The target is a DinB family protein from Radiobacillus, and the sequence shown may be only one domain of it.

Target sequence: MISSLEIYKKQRMYSWNKEGWFVPLSLSLEGLGATDAAWKPPQGGNTIWQMVNHMNYWNERILLGLNGKSYVSNLPNEDTFGDPGHAEDTSGWSDTLKRTHRIANEIEKMLDELTEEELQVLPVYKDLSEWMMHDAYHTGQIVLLRKLQGSWPMKRG

Starting binder, a 74-residue minibinder: SPFSELTDPSARRAYAEALARVIKRRPGPKSVAREDIPVTDDEVDDVLAELEAEEALEEELEANGRSGRFSRWQ

Computed backbone of the complex, before any changes:
């Protein structure tokens, strides 16, 4: 029987850095510079940079929970998206992406080191099944925005 | 949460002890036997206080507008 932990580890893999049925988050961001990350959709909505900020925020909260720490958020949802980014701010975008990679690596490490029994004791356990869909949801938005702005590198027939 | 569903004080403390053991058994880069390191009453008390503080915060947030720990509107 496959445990919840083994399912979650596989879902993280396909959400973060392995392409299965869809593009994972890391590939959706590959080759994207600050200008395109800060690009404002014509009819409004969040920039790609804001979507990454939002995922970094919630993934850090999950990481806190996996470490047995309080992960309750007091921020309104709109504040989790942060600033839309700046087209010229290459270093800020680089720092944002470094944070994304660090959090993903630390989550993977925690899921590799916990037992199923330890995972089930954590208060965050009740949130994991829903959380697993969050990165994939926003990755779909990122790929669509990159197609609309002309920065999506995969051109196939 | 699982903790919030427990009403019996001894069950709540047993939950806090289990959580304290998970926190104290920090995963390491080296494979080490996963023997439980004993937790002290002070360590359990600290974890229990944190659980109860989080429970109270969740109740306050729900009373003030049904904000969950994780918003579904993303």
């Amino acid at each position: 029987m496959i445990s919840s932990l083994e399912i979650y580890k596989k879902q993280r893999m396909y959400s973060w850095n392995k392409e299965g049925w869809f593009v994972p988050l890391s590939l959706s961001l590959e080759g994207l510079g600050a200008t395109d990350a800060a690009w404002k959709p014509p009819q409004g909505g969040n920039t790609i940079w804001q979507m990454v900020n939002h995922m970094n925020y919630w993934n850090e909260r999950i990481l806190l929970g996996l470490n047995g720490k309080s992960y309750v958020s007091n921020l309104p949802n709109e504040d989790t998206f942060g600033d839309p980014g700046h087209a010229e701010d290459t270093s800020g975008w680089s720092d944002t992406l470094k944070r994304t990679h660090r959090i993903a690596n630390e989550i993977e490490k925690m899921l590799d080191e916990l037992t199923e029994e330890e995972l089930q004791v954590l208060p965050v356990y009740k949130d994991l099944s829903e959380w697993m869909m969050h990165d994939a949801y926003h990755t779909g938005q990122i790929v669509l925005l990159r197609k609309l702005q002309g920065s999506w590198p995969m051109k196939r027939g | 949460s699982p903790f919030s569903e427990l009403t019996d004080p001894s069950a709540r403390r047993a939950y806090a002890e289990a959580l304290a053991r998970v926190i104290k058994r920090r995963p390491g880069p080296k494979s080490v036997a996963r023997e439980d390191i004993p937790v002290t009453d002070d360590e359990v008390d600290d974890v229990l206080a944190e659980l109860e503080a989080e429970e109270a915060l969740e109740e306050e947030l729900e009373a003030n507008g049904r904000s969950g720990r994780f918003s579904r509107w993303q």

Every structure and every binding outcome described here was computed rather than measured, and any of them could be wrong.

## Ser10 to Asp with Arg34 to Leu

The starting binder served as the first reference, meaning the best design so far, on which each new mutant was built. Ser10, in the first helix, had no steady contact with the target. Arg34, in the loop between the helices, used its side chain to hydrogen-bond to the backbone of the target's Glu113 and formed a salt bridge with the target's Glu118.

Predicted affinity for the Ser10 to Asp, Arg34 to Leu mutant stayed the same, so the reference was kept. Asp10 still touched nothing, while Leu34 lay against the target's Glu117. The binder's Lys30 gained a salt bridge with Glu118, which may have offset the charge pairing lost with Arg34.

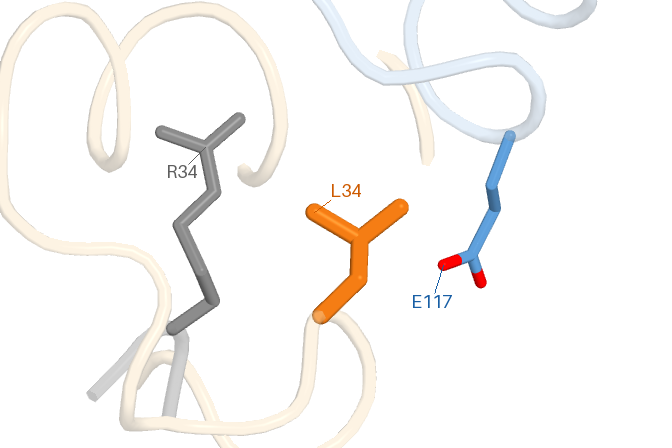
Close-up of Arg34 to Leu, with the old binder laid onto the new pose: old side chain gray, new one orange, and the target's Glu117 blue. These views use one predicted model apiece and draw its polar contacts as dashes; some don't hold up in repeat predictions, and the text doesn't count them.

## Arg69 to Phe with Phe70 to Glu

Both residues sat in the binder's C-terminal loop, and neither had a steady contact with the target.

For the binder carrying Arg69 to Phe and Phe70 to Glu, the predicted association with the target was on par with the reference, which stayed in place. Phe69 found no partner, and Glu70 only grazed the target's Asn77. With so little contact before or after, a level result is unsurprising.

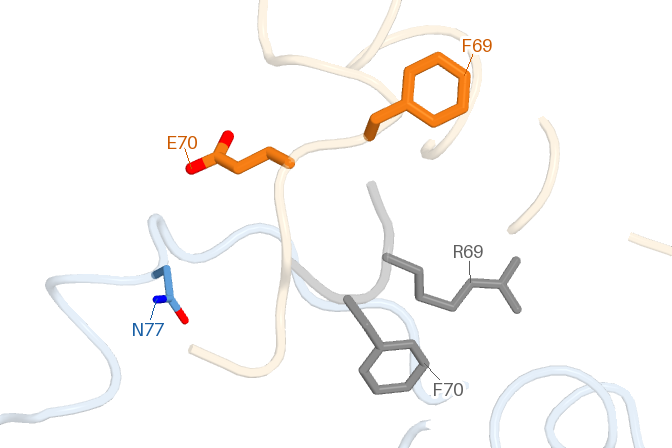
Close-up of Arg69 to Phe and Phe70 to Glu near the target's Asn77, with the old binder laid onto the new pose.

## Glu54 to Met with Phe70 to Tyr

Glu54, in the second helix, rested against the target's Ser70 and Val72. Phe70, in the C-terminal loop, had no steady contact.

With Glu54 to Met and Phe70 to Tyr adopted, the target was predicted to be held more tightly, and this mutant became the reference. Met54 kept both old contacts and added the target's Tyr71 and Pro123, while Tyr70 just brushed Asn77. Methionine's nonpolar side chain probably suited Val72 and Pro123 better than a charged one, though the pair was never split.

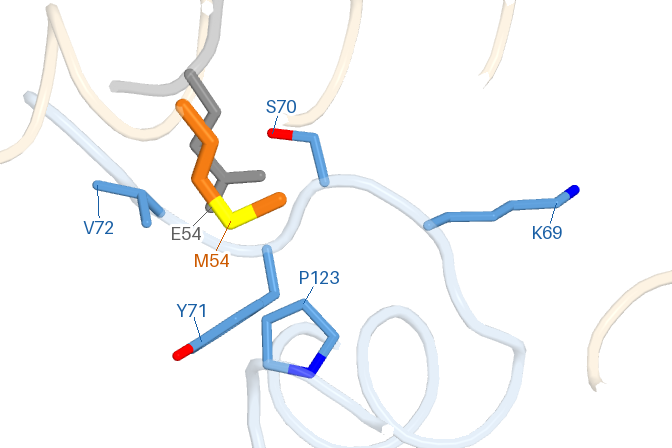
Close-up of Glu54 to Met beside the target's Ser70, Tyr71, Val72 and Pro123.

## Val22 to Ile with Tyr70 to Trp

Val22, in the first helix, lay against the target's Glu118 and Val121. Tyr70, newly in the reference, had only its glancing touch on the target's Asn77.

Predicted affinity for the Val22 to Ile, Tyr70 to Trp mutant stayed the same, and the reference did not change. Ile22 kept its predecessor's contacts. Trp70 reached a new patch, the target's Trp58, Ile62, Asp127 and Trp131, but the binder's Leu19 lost its contact with Val121. That loss may have cancelled the gain.

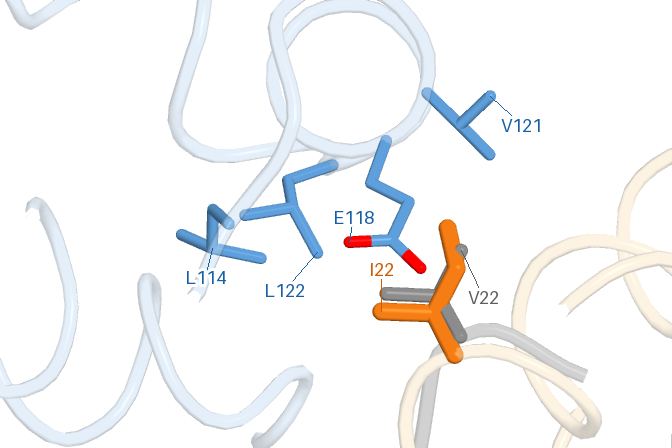
Close-up of Val22 to Ile with the target's Leu114, Glu118, Val121 and Leu122.

## Leu61 to Phe with Arg72 to Glu

Leu61, in the second helix, sat against the target's Asn74. Arg72, in the C-terminal loop, lay against the target's Trp58.

For the binder carrying Leu61 to Phe and Arg72 to Glu, the predicted association was disfavored relative to the reference, so neither substitution was kept. The model did not settle on a believable pose, which leaves no new contacts to read. One possible factor is the reversed charge at position 72, close to the target's Asp127.

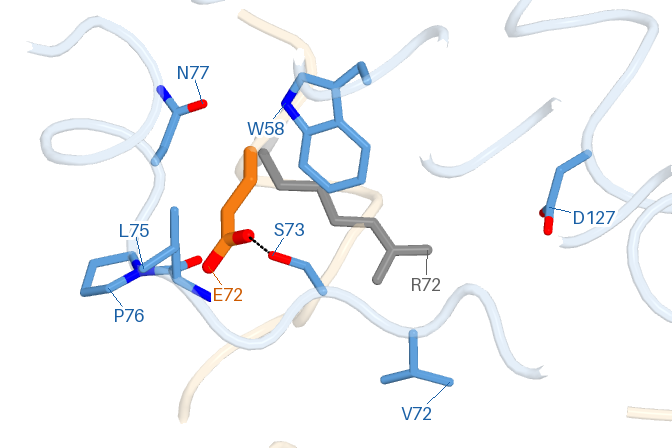
Close-up of Arg72 to Glu with nearby target residues including Trp58, Asn77 and Asp127.

## Tyr15 to Asp with Arg34 to Ala

Tyr15, in the first helix, hydrogen-bonded through its side chain to the backbone of the target's Val121. Arg34, in the loop between the helices, did the same to the backbone of Glu113 and paired its charge with Glu118, both on the target.

With Tyr15 to Asp and Arg34 to Ala adopted, the target was predicted to be held more weakly, and the reference stood. Again no trustworthy pose emerged. Alanine can neither pair with Glu118 nor reach far, and aspartate is much smaller than tyrosine, so both anchors were probably lost together.

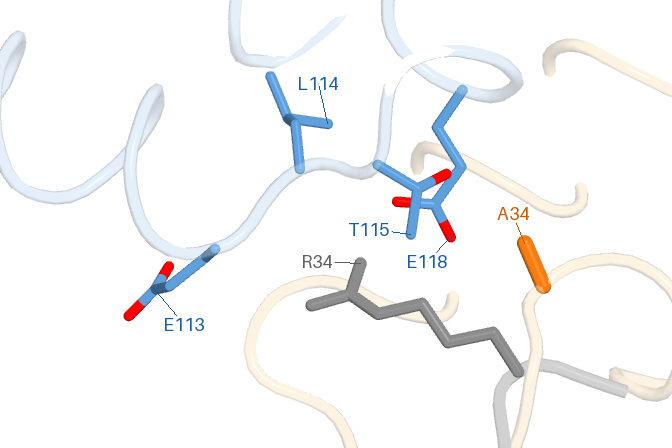
Close-up of Arg34 to Ala laid onto the earlier design's pose, with the target's Glu113, Leu114, Thr115 and Glu118.

## Arg25 to Ile with Trp73 to Asn

Arg25, in the first helix, formed a salt bridge with the target's Glu118. Trp73, near the end of the C-terminal loop, rested against the target's His134.

Predicted affinity for the Arg25 to Ile, Trp73 to Asn mutant went down, and the reference was retained. The predicted pose was too uncertain to interpret. Isoleucine has no charge to offer Glu118, and asparagine lacks tryptophan's broad aromatic surface; either change could have contributed.

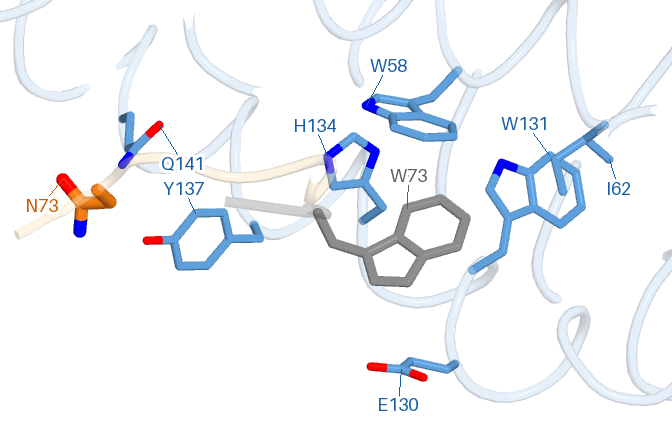
Close-up of Trp73 to Asn laid onto the earlier design's pose, with target residues including Trp58, Trp131 and His134.

## Met54 to Asp with Ser71 to Gly

Met54, in the second helix, lay against the target's Ser70, Tyr71, Val72 and Pro123. Ser71, in the C-terminal loop, only skimmed the target's Asn77.

For the binder carrying Met54 to Asp and Ser71 to Gly, the predicted association was favored over the reference, and both substitutions were carried forward. Asp54 hydrogen-bonded to Ser70 and to the backbone of Tyr71 while still resting on Ser70 and Val72. Gly71 had no steady contact. The new polar contacts may have outweighed the lost nonpolar ones, but the effect of Gly71 was not isolated.

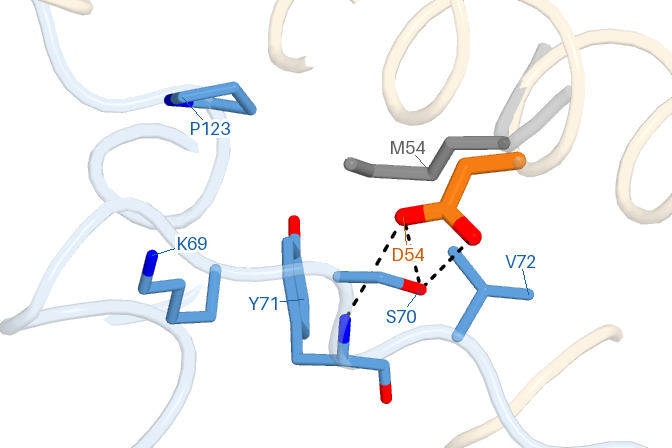
Close-up of Met54 to Asp beside the target's Ser70, Tyr71, Val72 and Pro123.

## Leu19 to Phe with Leu51 to Glu

Leu19, in the first helix, nestled against the target's Val121, Leu122 and Pro123. Leu51, in the second helix, had a marginal touch on Pro123.

With Leu19 to Phe and Leu51 to Glu adopted, the target was predicted to be held more weakly, so the reference was unchanged. Phe19 kept Leu122 and Pro123 and met the target's Gly68, but gave up Val121. Glu51 touched Pro123 as lightly as before. The binder's Ile23, Arg25 and Asp54 each lost a contact too, perhaps because the bulkier phenylalanine fit less well.

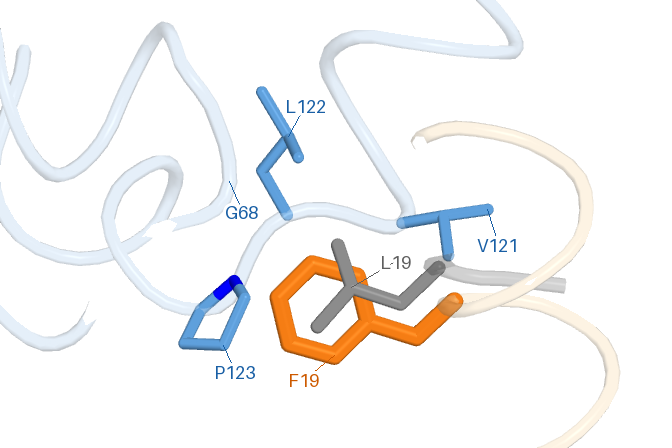
Close-up of Leu19 to Phe with the target's Gly68, Val121, Leu122 and Pro123.

## Ser31 to Thr with Leu61 to Asp

Ser31, in the loop between the helices, had no steady contact. Leu61, in the second helix, sat against the target's Asn74.

Predicted affinity for the Ser31 to Thr, Leu61 to Asp mutant went down, leaving the reference as it was. Thr31 still touched nothing, and Asp61 lost Asn74. Nearby, the binder's Leu57 also let go of Asn74, and Asp54 lost its hydrogen bond to the backbone of Tyr71. Swapping a nonpolar side chain for a charged one probably disturbed this edge.

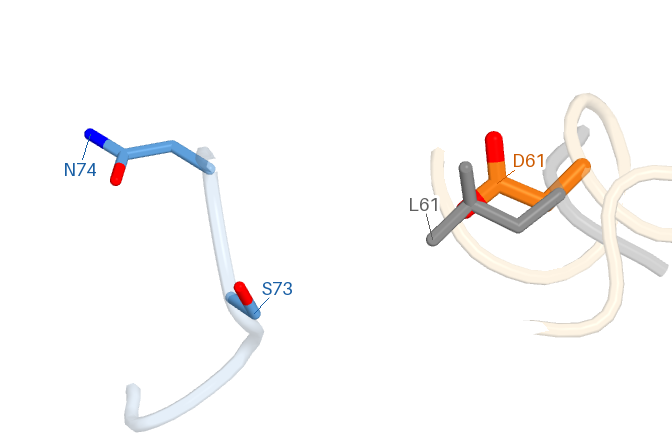
Close-up of Leu61 to Asp with the target's Ser73 and Asn74.

## Ser31 to Asp with Arg34 to Leu

Both residues sat in the loop between the helices. In the current reference neither had a steady contact, since Arg34 no longer held its earlier partners.

For the binder carrying Ser31 to Asp and Arg34 to Leu, the predicted association was favored over the reference, and the mutant took its place. Asp31 touched nothing, while Leu34 lay against the target's Glu117. The binder's Arg26 gained a hydrogen bond to Asn67 and a contact with Met110. Arg34 had little left to lose here, which may be why leucine was affordable. Asp31's part is unclear.

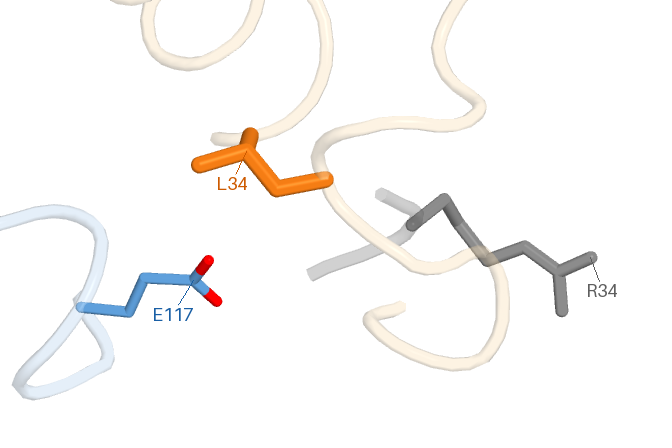
Close-up of Arg34 to Leu beside the target's Glu117, with the old binder laid onto the new pose.

## Lys30 to Tyr with Gln74 to Tyr

Lys30, in the loop between the helices, formed a salt bridge with the target's Glu118, hydrogen-bonded to the backbone of Glu113 and lay against Thr115. Gln74, the last residue, lightly touched the target's Asn46, Asn77, Phe81, Tyr137 and His138.

With both tyrosines adopted, the target was predicted to be held more weakly, and they were dropped. Tyr30 had no steady contact, and Tyr74 kept only faint touches on Asn77, Phe81 and Tyr137. Losing the positive charge opposite Glu118 is the likeliest cost.

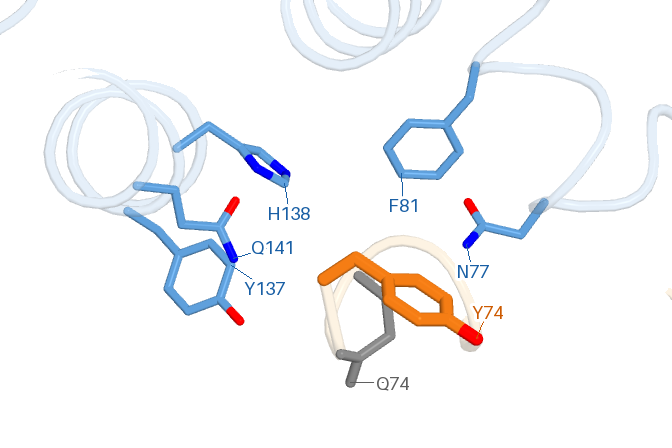
Close-up of Gln74 to Tyr with target residues including Asn77, Phe81, Tyr137 and His138.

## Asp54 to Val with Arg69 to Tyr

Asp54, in the second helix, hydrogen-bonded to the target's Ser70 and rested against Val72. Arg69, in the C-terminal loop, formed a salt bridge with the target's Asp127 and lay against Trp58, despite the like charge of Lys126 nearby.

Predicted affinity for the Asp54 to Val, Arg69 to Tyr mutant went down sharply, and the reference held. Val54 touched only Ser70, and Tyr69 moved to Asn77. Both substitutions removed a charged group that had a partner on the target, which probably explains some of the large drop.

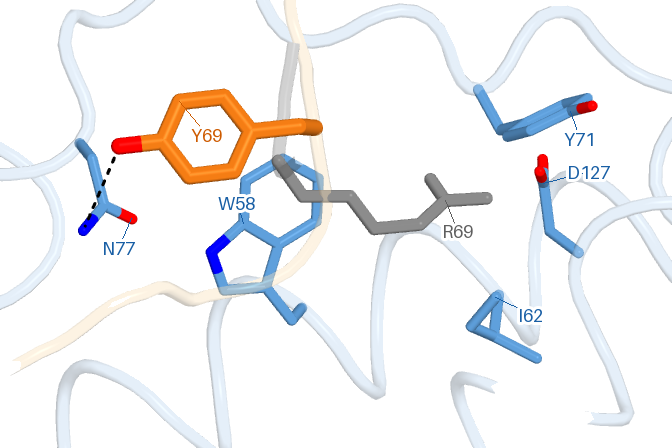
Close-up of Arg69 to Tyr with target residues including Trp58, Asn77 and Asp127.

## Arg26 to Glu with Gln74 to Leu

Arg26, in the first helix, hydrogen-bonded to the target's Asn67 and lay against Met110 and Leu114. Gln74, at the chain's end, had its light touches on Asn46, Asn77, Phe81, Tyr137 and His138 of the target.

For the binder carrying Arg26 to Glu and Gln74 to Leu, the predicted association was disfavored relative to the reference, which remained. Glu26 had no steady contact, and Leu74 only grazed Phe81, Tyr137 and His138. A negative charge probably sat poorly near the target's acidic Glu113 and Glu118.

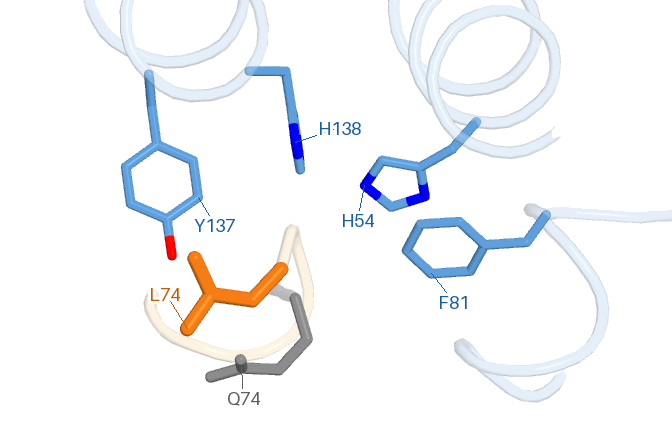
Close-up of Gln74 to Leu with the target's His54, Phe81, Tyr137 and His138.

## Arg66 to Pro with Tyr70 to Leu

Both residues sat in the C-terminal loop. Arg66 rested against the target's Pro76, and Tyr70 faintly touched the target's Asp127 and Glu130.

With Arg66 to Pro and Tyr70 to Leu adopted, the target was predicted to be held equally tightly, and the reference was kept. Pro66 lost its contact, and Leu70 barely met Trp58. The contacts given up were probably too minor to matter.

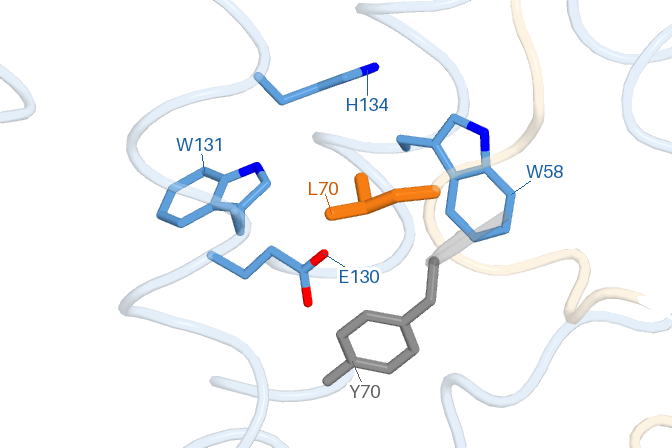
Close-up of Tyr70 to Leu with the target's Trp58, Glu130, Trp131 and His134, the old binder laid onto the new pose.

## Glu35 to Phe with Leu57 to Phe

Glu35, in the loop between the helices, sat near the like charge of the target's Glu117. Leu57, in the second helix, lay against the target's Val72 and Asn74.

Predicted affinity for the Glu35 to Phe, Leu57 to Phe mutant went down, so neither substitution advanced. Phe35 had no steady contact, though the charge clash was gone. Phe57 kept both of Leu57's partners, but the binder's Leu19 lost Val121. These contacts do not fully explain the result.

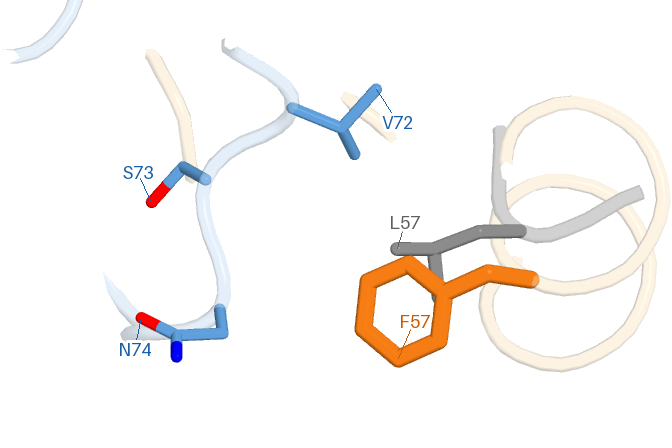
Close-up of Leu57 to Phe with the target's Val72, Ser73 and Asn74.

## Arg26 to Ile with Gly68 to Pro

Arg26, in the first helix, hydrogen-bonded to the target's Asn67 and lay against Met110 and Leu114. Gly68, in the C-terminal loop, had a slight touch on the target's Trp58 and Ser73.

For the binder carrying Arg26 to Ile and Gly68 to Pro, the predicted association was favored over the reference, and the pair was carried forward. Ile26 rested against Asn67 and Leu114, Pro68 grazed Ser73, and the binder's Arg25 gained a hydrogen bond to Thr115. Isoleucine's nonpolar side chain probably matched Leu114 well; Pro68's share is unknown.

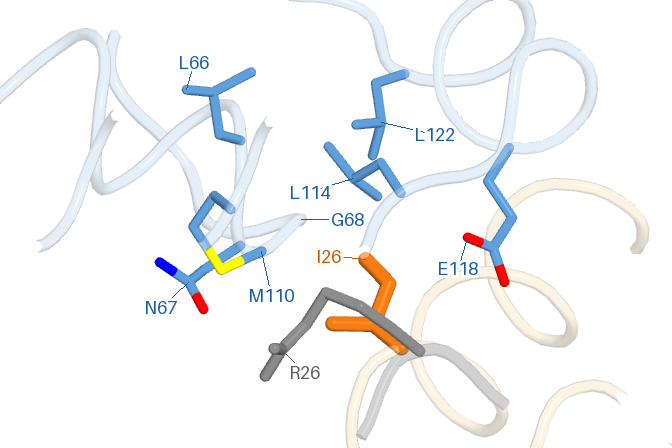
Close-up of Arg26 to Ile with target residues including Asn67, Met110 and Leu114.

## Leu19 to Gln with Arg66 to Lys

Leu19, in the first helix, lay against the target's Val121, Leu122 and Pro123. Arg66, in the C-terminal loop, hydrogen-bonded through its side chain to the backbone of the target's Asn74.

With Leu19 to Gln and Arg66 to Lys adopted, the target was predicted to be held far more weakly, and the reference survived. Gln19 kept only Pro123, Lys66 had no steady contact, and the binder's Arg25 lost its hydrogen bond to Thr115. A polar side chain was probably a poor match for that nonpolar patch.

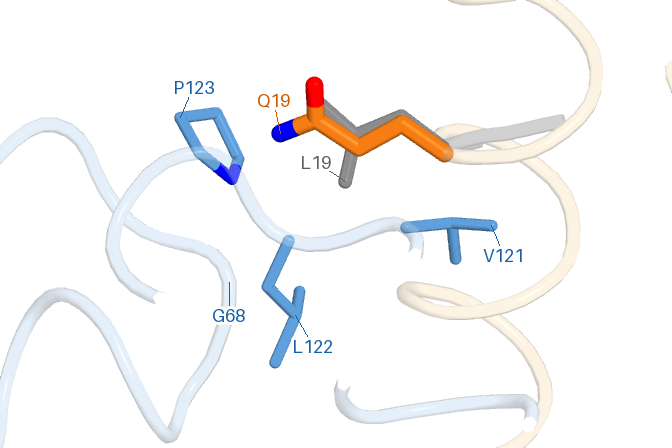
Close-up of Leu19 to Gln with the target's Gly68, Val121, Leu122 and Pro123.

## The final design

The best design was therefore the mutant with Ile26 and Pro68, which also carried Asp31, Leu34, Asp54, Tyr70 and Gly71. Its predicted affinity was far above that of the starting binder.

Final binder: SPFSELTDPSARRAYAEALARVIKRIPGPKDVALEDIPVTDDEVDDVLAELEADEALEEELEANGRSPRYGRWQ

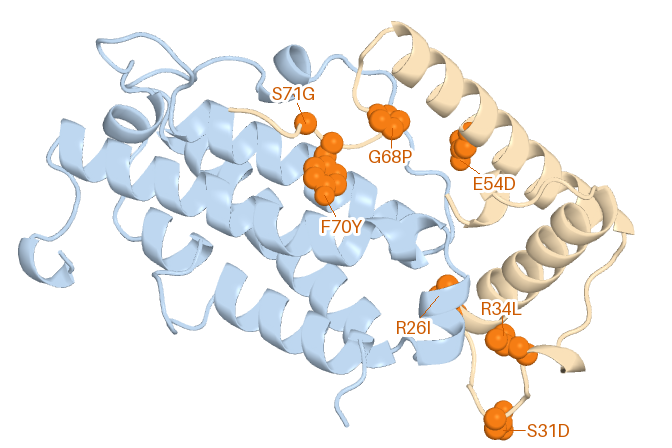
The whole final complex, with the target pale blue, the binder pale orange, and the side chains that differ from the start shown as orange spheres.

## What this target wants from a binder

The predictions favor a nonpolar face on the first helix. Leu19 covers the target's Val121, Leu122 and Pro123, and the mutants with phenylalanine or glutamine there fell behind. Valine or isoleucine seems to serve at position 22. Position 26 did best with isoleucine, while glutamate belonged to a weaker pair. Tyr15 adds a hydrogen bond to Val121's backbone.

Around the target's Glu118, positive charge is favored: Arg25 and Lys30 both pair with it, and the mutants that removed either one lost ground. Position 34 can be leucine, resting on Glu117, though its benefit appeared only alongside Asp31.

On the second helix, aspartate at position 54 suits the target's Ser70. Methionine also worked there, but valine came with a steep drop. Leucines at 57 and 61 are best left alone.

The C-terminal loop is more forgiving. Position 70 accepted several side chains without much change. Arg69 pairs with Asp127 in the final design, yet an early phenylalanine there cost nothing, so its value is less certain. The things to avoid are negative charge facing the target's glutamates and polar side chains against its Val121 to Pro123 patch. Because the substitutions came in pairs, each of these lessons is a lead to test, not a settled rule.